Designing a nanobody against a gamma-butyrobetaine hydroxylase-like domain

How does a binder grip a surface where greasy side chains, polar backbone groups and positive charges lie side by side? That is the problem at this site, formed largely of strands, on a gamma-butyrobetaine hydroxylase-like N-terminal domain-containing protein. Every structure and outcome below comes from computation, so each is plausible but untested by experiment.

Target sequence: MTPTKIQLHKQSRQLELHFGPEQFVLSAEFLRVHSPSAEVKGHGPGQAVLQYGKRDVGIQRIERAGNYALKLVFDDGHETGIYTWDYLYQLGKQQASLWESYLTELHNAGKTRQANTSVVRLIDPAQ

Starting nanobody: EVQLVESGGRLVRTGGSLRLSCAASGRTIDDYAIGWFRQAPGKEREVVAAIMVIFGIIWHADFVKGRFTISRDNAKNTVYLQMNSLKPEDTAVYYCAAREFFSTDPSDYDYWGQGTQVTVSS

Structure prediction before any mutation:
């Protein structure tokens, strides 16, 4: 199944996809935490790695990955996910349920969407 | 900014063949989705075929499948529409257009050529 429209919205951090009359808008965070890469899905059944702290992740660029997929390059450096047209369609159709499940998993693990990185403060030379 | 110039439209007989050219300048066609669109008198503009090189997408409307083929020549920065088995209902002004991401909807396209007239006689 080939999309009839692809649009990256960098400012709102969303990927818009049309498959004929069906239209999906997928946030960069949603795509990032459901990345099909081994770093996220693991190397076998039951080895998926919970992704957290990704609220502010954006899509830096989209690259071709063969004839039936895209590679999404995220601004947090994740670029190993190859999203087939069929997988993107599945994510679109199941977006609400997958998002609810993800939030529940975060809550149960005591994690958040917010990044918990230390802030590197720039020292004002006049100080 | 990409600029587009169509050429090759003319009068042909039913069953004939014609190749349209869309020469691009200002930017490489690799940067864009390029579509061929047509508009017959009294009708809305409709997509005929579209190509986006960087995503490997080649798309043809069902009403032209098997008869029309979109293709490109990157060295000439040109997109073609090969039109075979032409019918009187193919009579229209044909436009090429460009946008940053792939679409089959003419309202999404930002850059348009001037159009070239194709007339198919009975």
């Amino acid at each position: 199944m080939t999309p009839t429209k692809i649009q990256l919205h960098k400012q709102s951090r969303q990927l818009e996809l049309h498959f004929g009359p069906e239209q999906f808008v997928l946030s960069a965070e949603f795509l990032r935490v459901h990345s099909p890469s081994a770093e996220v899905k693991g190397h076998g059944p039951g080895q998926a790695v919970l992704q957290y702290g990704k609220r502010d992740v954006g899509i830096q660029r989209i690259e071709r990955a063969g004839n039936y997929a895209l590679k999404l390059v995220f601004d947090d450096g994740h670029e190993t996910g190859i999203y087939t047209w069929d997988y993107l369609y599945q994510l679109g159709k199941q977006q609400a349920s997958l998002w609810e499940s993800y939030l529940t998993e975060l809550h149960n693990a005591g994690k958040t969407r917010q990044a918990n990185t230390s802030v590197v403060r720039l020292i004002d030379p006049a100080q | 900014e990409v600029q587009l110039v169509e050429s090759g439209g003319r009068l042909v007989r039913t069953g004939g063949s014609l190749r349209l050219s869309c020469a691009a300048s200002g930017r490489t066609i690799d940067d864009y989705a390029i579509g061929w669109f047509r508009q017959a008198p009294g009708k809305e503009r409709e997509v005929v075929a579209a190509i986006m090189v960087i995503f490997g997408i080649i798309w043809h409307a069902d009403f032209v499948k098997g008869r029309f083929t979109i293709s490109r020549d990157n060295a000439k920065n040109t997109v073609y529409l090969q039109m075979n088995s032409l019918k009187p209902e193919d009579t229209a002004v044909y436009y090429c257009a460009a946008r940053e991401f792939f679409s089959t909807d003419p309202s999404d396209y930002d850059y348009w050529g001037q159009g070239t007239q194709v007339t198919v006689s009975s």

Residues are numbered sequentially along each chain, without an antibody numbering scheme. At the start, F55 in the binder's CDR2 loop rests against target I6, I62 and L70. In CDR3, F101 lies against target I6, Q7 and L8, while F102 and T104 form backbone-to-backbone hydrogen bonds with target I6 and T4, respectively.

1. What happens when F55W/R99Y/T104R/D108W puts bulky side chains into both loops? Prediction: Computed binding goes down sharply. The starting design has a hydrogen bond from R99 to target Q7 and a salt bridge from D108 to target K5, whereas the mutant cannot be placed reliably. Lost polar pairings or crowding could be responsible, but the four mutations cannot be judged separately.

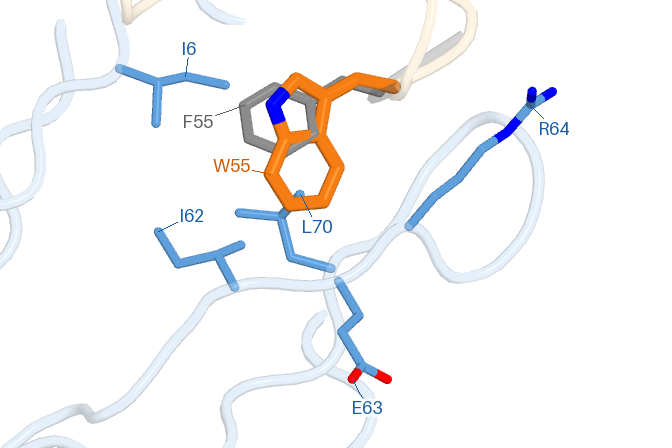
F55W is overlaid on the earlier pose, with the old side chain gray, the new one orange, and target residues including I6, I62 and L70 blue. Here and below, any dashes link polar atoms that lie close in one sampled model; the description keeps to bonds found in a majority of the models.

2. How does F102D/D108E, in CDR3, compare with the starting design? Prediction: It ranks far worse. Binder F102 originally leans on target T4 beside its backbone bond to I6, and no dependable arrangement emerges after the change. Glutamate preserves the charge at 108, so suspicion falls on aspartate at 102, which would be costly to strip of water.

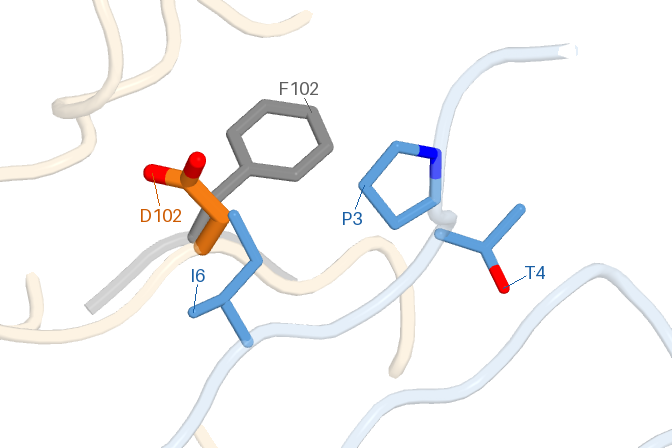
F102D is superimposed on the earlier pose beside target P3, T4 and I6.

3. What should we expect from F55L/I57T/F102V/T104Q? Prediction: Predicted affinity is much lower. Two packing rings become smaller aliphatic groups, binder I57 turns polar where it grazes target I6 and W85, and position 104 lengthens near target T4. The model finds no convincing complex. Reduced nonpolar coverage is a possible cause, though no single mutation can be blamed.

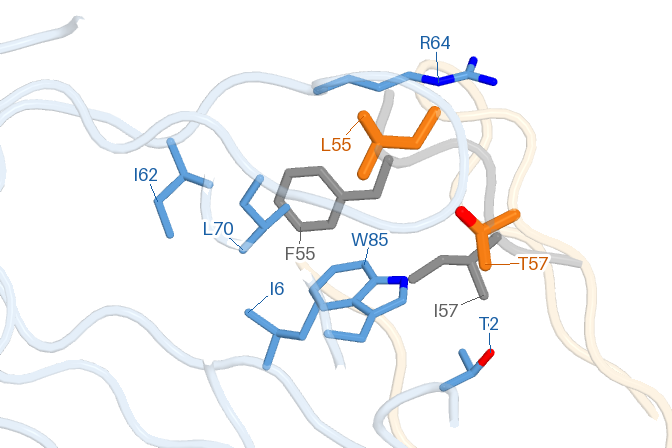
F55L/I57T is set on the earlier pose near target I6, I62, L70 and W85.

4. Suppose two binder rings each gain a hydroxyl, through F55Y/F102Y: what follows? Prediction: The pair is expected to reduce affinity greatly. The original rings meet the target's I6, I62 and L70 patch and its T4, respectively, but the tyrosines' positions are uncertain. A buried hydroxyl needs a hydrogen-bond partner, and one or both may lack one.

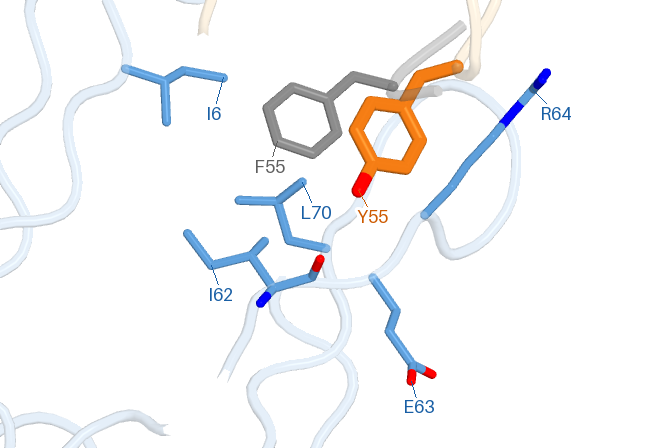
F55Y is overlaid on the earlier pose among target I6, I62 and L70.

5. Where does V53L/F102N land? Prediction: It ranks far below the starting design. Binder V53, in CDR2, only brushes target R64, while F102 sits directly against the target strand. The mutant has no trustworthy placement. Asparagine is neutral, which suggests that losing the ring at 102 may matter even without added charge, although V53L could contribute.

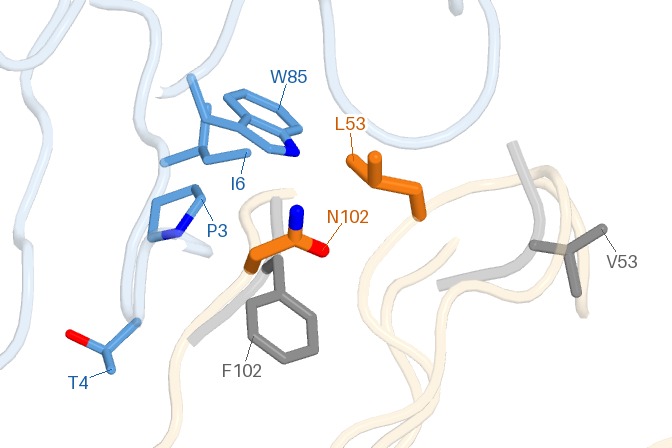
V53L/F102N appears on the earlier pose with target P3, T4, I6 and W85.

6. What does G56Y/I57L/F101Q/F102Q do? Prediction: Predicted affinity decreases steeply. Binder G56 and I57 start with only glancing contacts, but F101 and F102 together cover target T4, I6, Q7 and L8. Flexible, polar glutamines probably replace those flat faces poorly. With no reliable structure for the mutant, effects from CDR2 remain possible too.

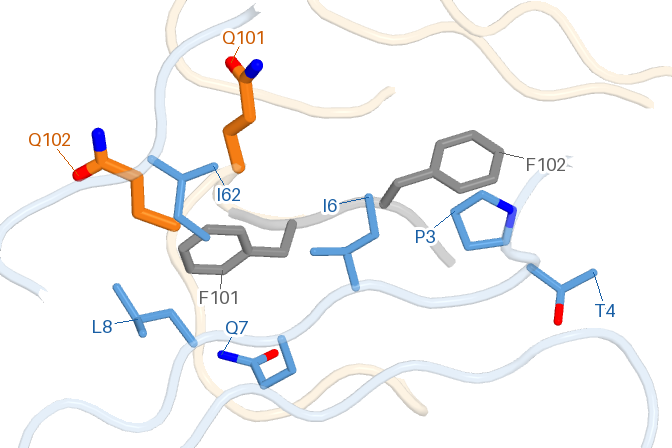
F101Q/F102Q is placed on the earlier pose along target T4, I6, Q7 and L8.

7. And what of D108E alone? Prediction: Computed binding is essentially unchanged. The longer glutamate keeps the salt bridge to target K5 and also rests against that lysine, with no evident benefit. This points to F102D as the damaging mutation in design 2. The starting nanobody remains the best design so far.

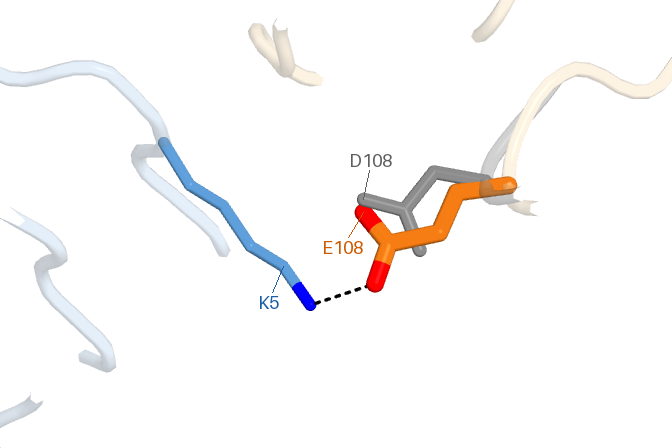
Binder mutation D108E is shown beside target K5.

8. How does that glutamate fare within F55W/F102E/S103H/D108E? Prediction: This design ranks much worse. It enlarges the ring facing target I6, I62 and L70, puts a charge where F102 meets target T4, and replaces S103, which skims target T4 and K5. No clear binding arrangement results. Losing F102 is a recurring suspect, but it is not isolated here.

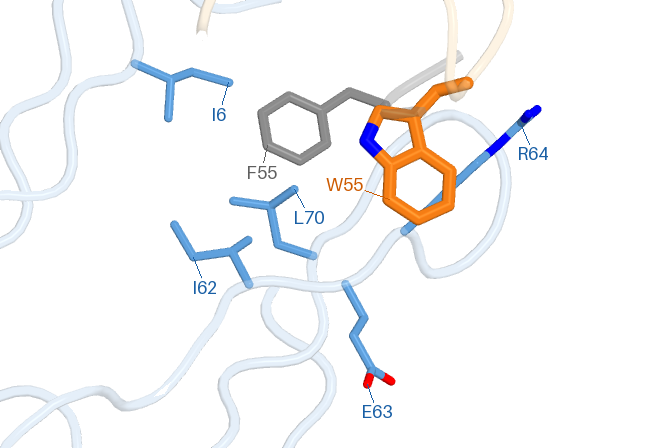
F55W is superimposed on the earlier pose near target I6, I62, R64 and L70.

9. What if T104V swaps a hydroxyl for a methyl in CDR3? Prediction: The mutation is expected to enhance affinity. Valine retains the backbone hydrogen bond to target T4 and adds packing against that residue. Elsewhere, binder I54 now meets target R64, and binder R99 hydrogen-bonds to the backbone of target I6. Valine plausibly keeps threonine's branched, strand-friendly shape while offering more nonpolar surface. T104V is carried forward in the best design so far.

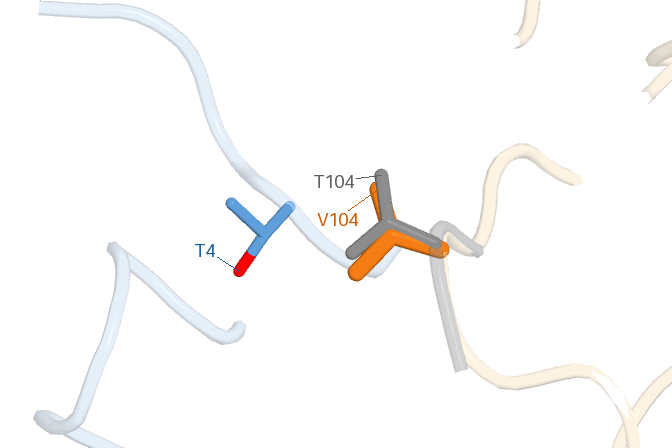
Binder mutation T104V is shown next to target T4.

10. With V104 in place, what does F55Y do by itself? Prediction: Predicted affinity is lower. In the best design so far, F55 contacts target I6, I62, R64 and W85. Tyrosine keeps I6 and picks up L70 but loses the others. The hydroxyl may make the ring settle differently in this largely nonpolar patch.

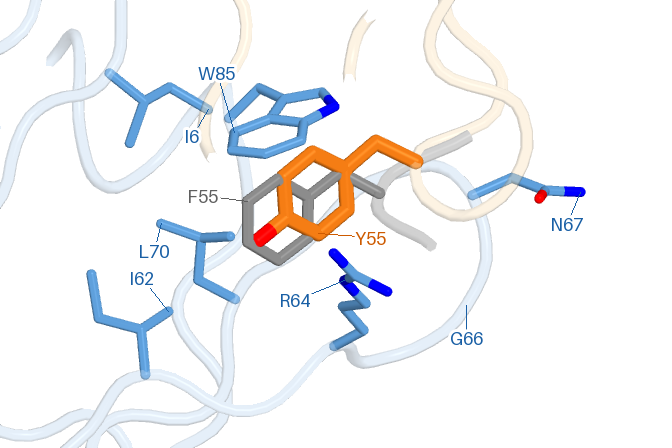
F55Y is shown among target residues including I6, I62, R64, L70 and W85.

11. How does a negative charge at that position, F55D, compare? Prediction: Computed binding goes down a long way. The ring's packing against target I6, I62, R64 and W85 gives way to an unresolved interface. Aspartate could in principle pair with target R64, but that apparently cannot repay the cost of putting a short, charged group among hydrophobic ones.

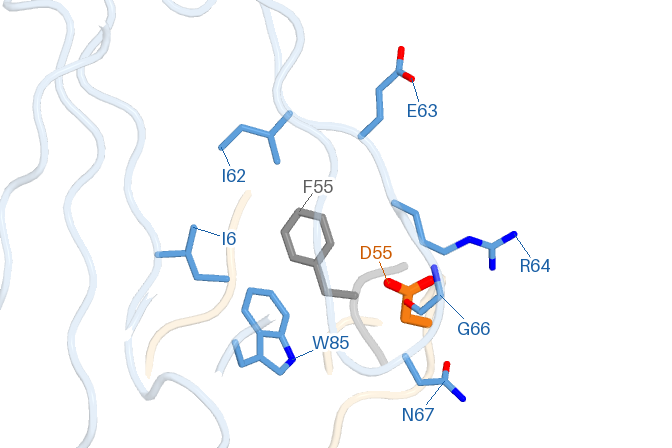
F55D is overlaid on the earlier pose near target I6, I62, R64 and W85.

12. What about its neutral counterpart, F55N? Prediction: This also ranks far worse. Asparagine yields no credible complex to replace the one in which F55 covers the patch around target I6 and I62. Charge alone therefore seems insufficient to explain design 11, and position 55 appears to need a nonpolar side chain.

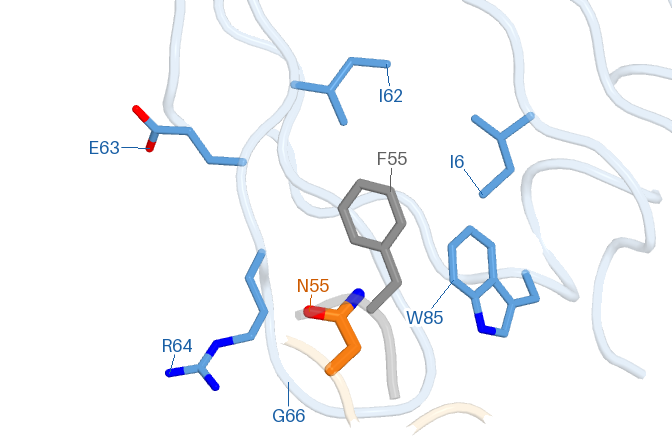
F55N is set on the earlier pose beside target I6, I62, R64 and W85.

13. What happens when F55L/F101W shrinks one hydrophobic side chain and enlarges another? Prediction: Predicted affinity increases greatly. Binder L55 contacts target I62 and L70, giving up I6, R64 and W85, while W101 keeps the target partners that F101 has by now: I6, Q7, L8 and I62. Binder I57 shifts from target T2 to I6. The extra I54 and R99 contacts from design 9 disappear, and binder R99 approaches the like charge of target K5. These contacts do not readily explain so large a gain. The broader indole may cover its partners more fully while leucine fits alongside, but neither mutation is tested alone. Both are carried forward.

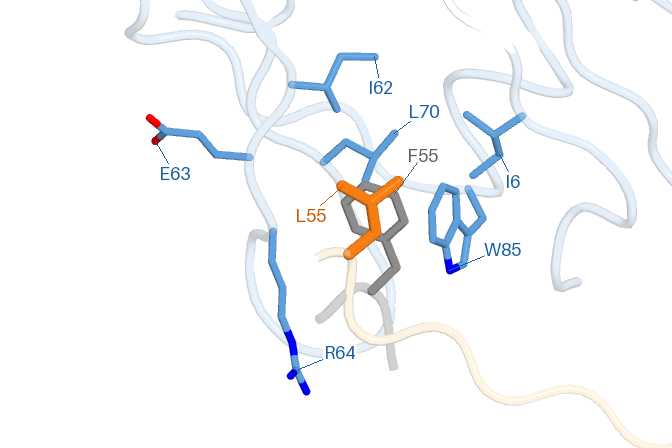
F55L is shown with target I6, I62, R64, L70 and W85.

14. From this design, where does V53P/W101F lead? Prediction: Computed binding goes down heavily. W101 spans target I6, Q7, L8 and I62, and V53 lies just within reach of target R64, but the mutant's contacts cannot be assigned with confidence. The smaller ring may cover too little, or proline may distort CDR2.

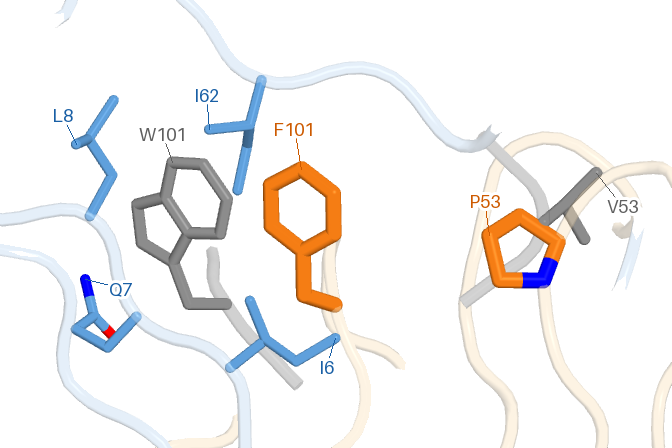
V53P/W101F is shown with target I6, Q7, L8 and I62.

15. What is the effect of V53Q/L55D/G56D/V104T? Prediction: The combination is expected to reduce affinity severely. Binder positions 53 and 56 gain polar side chains on the fringe of target R64, a charge replaces the leucine against target I62 and L70, and the valine against target T4 reverts. The binder's placement becomes uncertain. Designs 9 and 11 suggest that the mutations at 104 and 55 both contribute.

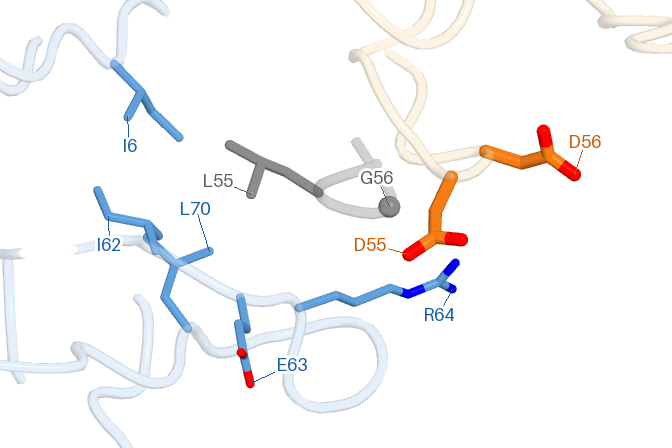
L55D/G56D is overlaid on the earlier pose near target I62, E63, R64 and L70.

16. How does I57V/W101F, which trims a side chain in each loop, perform? Prediction: Predicted affinity is far lower. Binder V57 keeps target W85 but loses I6, and F101 keeps target Q7 and L8 but loses I6 and I62. New packing between binder F102 and target I6 evidently does not compensate. Since design 14 shares W101F, the indole's reach looks important, at least alongside L55.

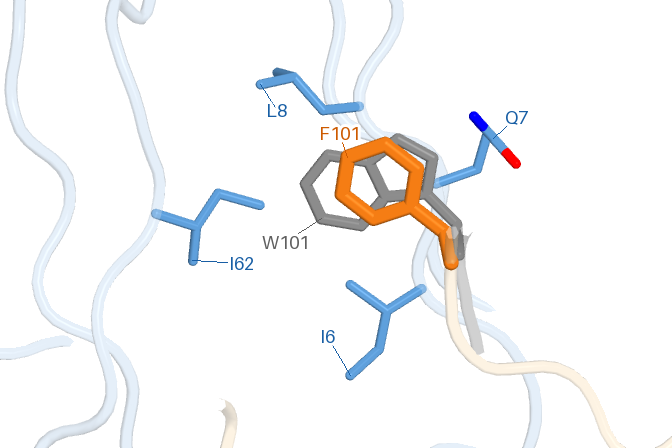
W101F is shown against target I6, Q7, L8 and I62.

17. What do we make of V53I/I54S/I57V/D108E? Prediction: It ranks better than the best design so far. Binder position 53 goes from a marginal contact with target R64 to a hydrogen bond through its own backbone, while S54 stays as peripheral as I54. V57 again keeps target W85 and loses I6. E108 adds packing to the salt bridge with target K5, as binder S103 loses its packing there. The new bond may help, though the credit cannot be divided. I57V is tolerated here, which further implicates W101F in design 16. All four mutations are kept.

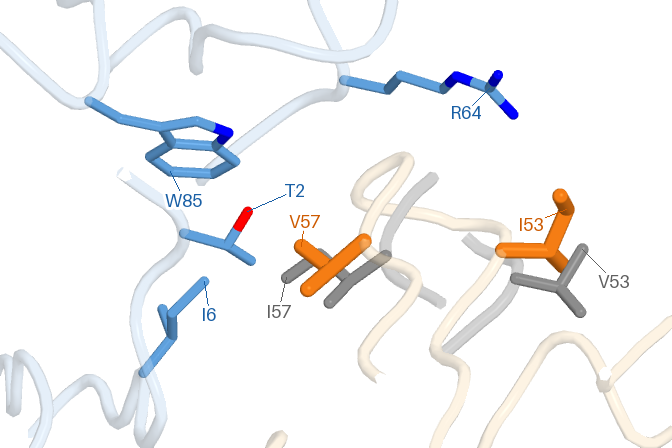
V53I/I57V is shown with target T2, I6, R64 and W85.

Design 17 is the best overall. It carries V53I/I54S/F55L/I57V/F101W/T104V/D108E, ranks far better than the starting nanobody, and has a confidently modelled interface.

Final sequence: EVQLVESGGRLVRTGGSLRLSCAASGRTIDDYAIGWFRQAPGKEREVVAAIMISLGVIWHADFVKGRFTISRDNAKNTVYLQMNSLKPEDTAVYYCAAREWFSVDPSEYDYWGQGTQVTVSS

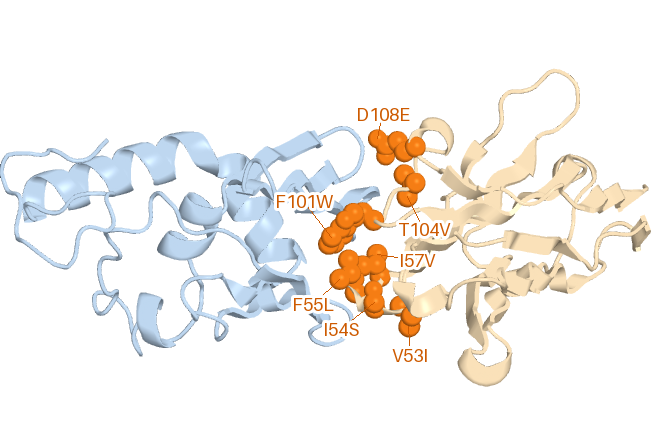
The whole final complex shows the target in pale blue and the binder in pale orange, with side chains that differ from the start as orange spheres.

So what does this target want from a binder? The predictions favor nonpolar coverage around target I6 and I62, supplied by tryptophan at binder position 101 together with leucine at 55. They also favor backbone pairing along the neighboring strand, with binder F102 bonded to target I6 and V104 to target T4, and both side chains packing against it. Valine at 104 is the only gain traced to a single mutation.

Around that center, binder V57 rests on target W85, and binder W59, which is never varied, lies against target T2 and T4. Polar contacts complete the interface: the backbone of binder I53 bonds to target R64, binder R99 bonds to target Q7, and an acid at binder position 108 pairs with target K5, with aspartate and glutamate serving about equally.

And what should a binder avoid? The predictions disfavor polar or negatively charged side chains at 55, where even tyrosine is a step down, and a return to phenylalanine at 101 alongside L55. Every design that replaces F102 ranks far worse, always in company with other mutations, so keeping that ring is the choice the predictions best support.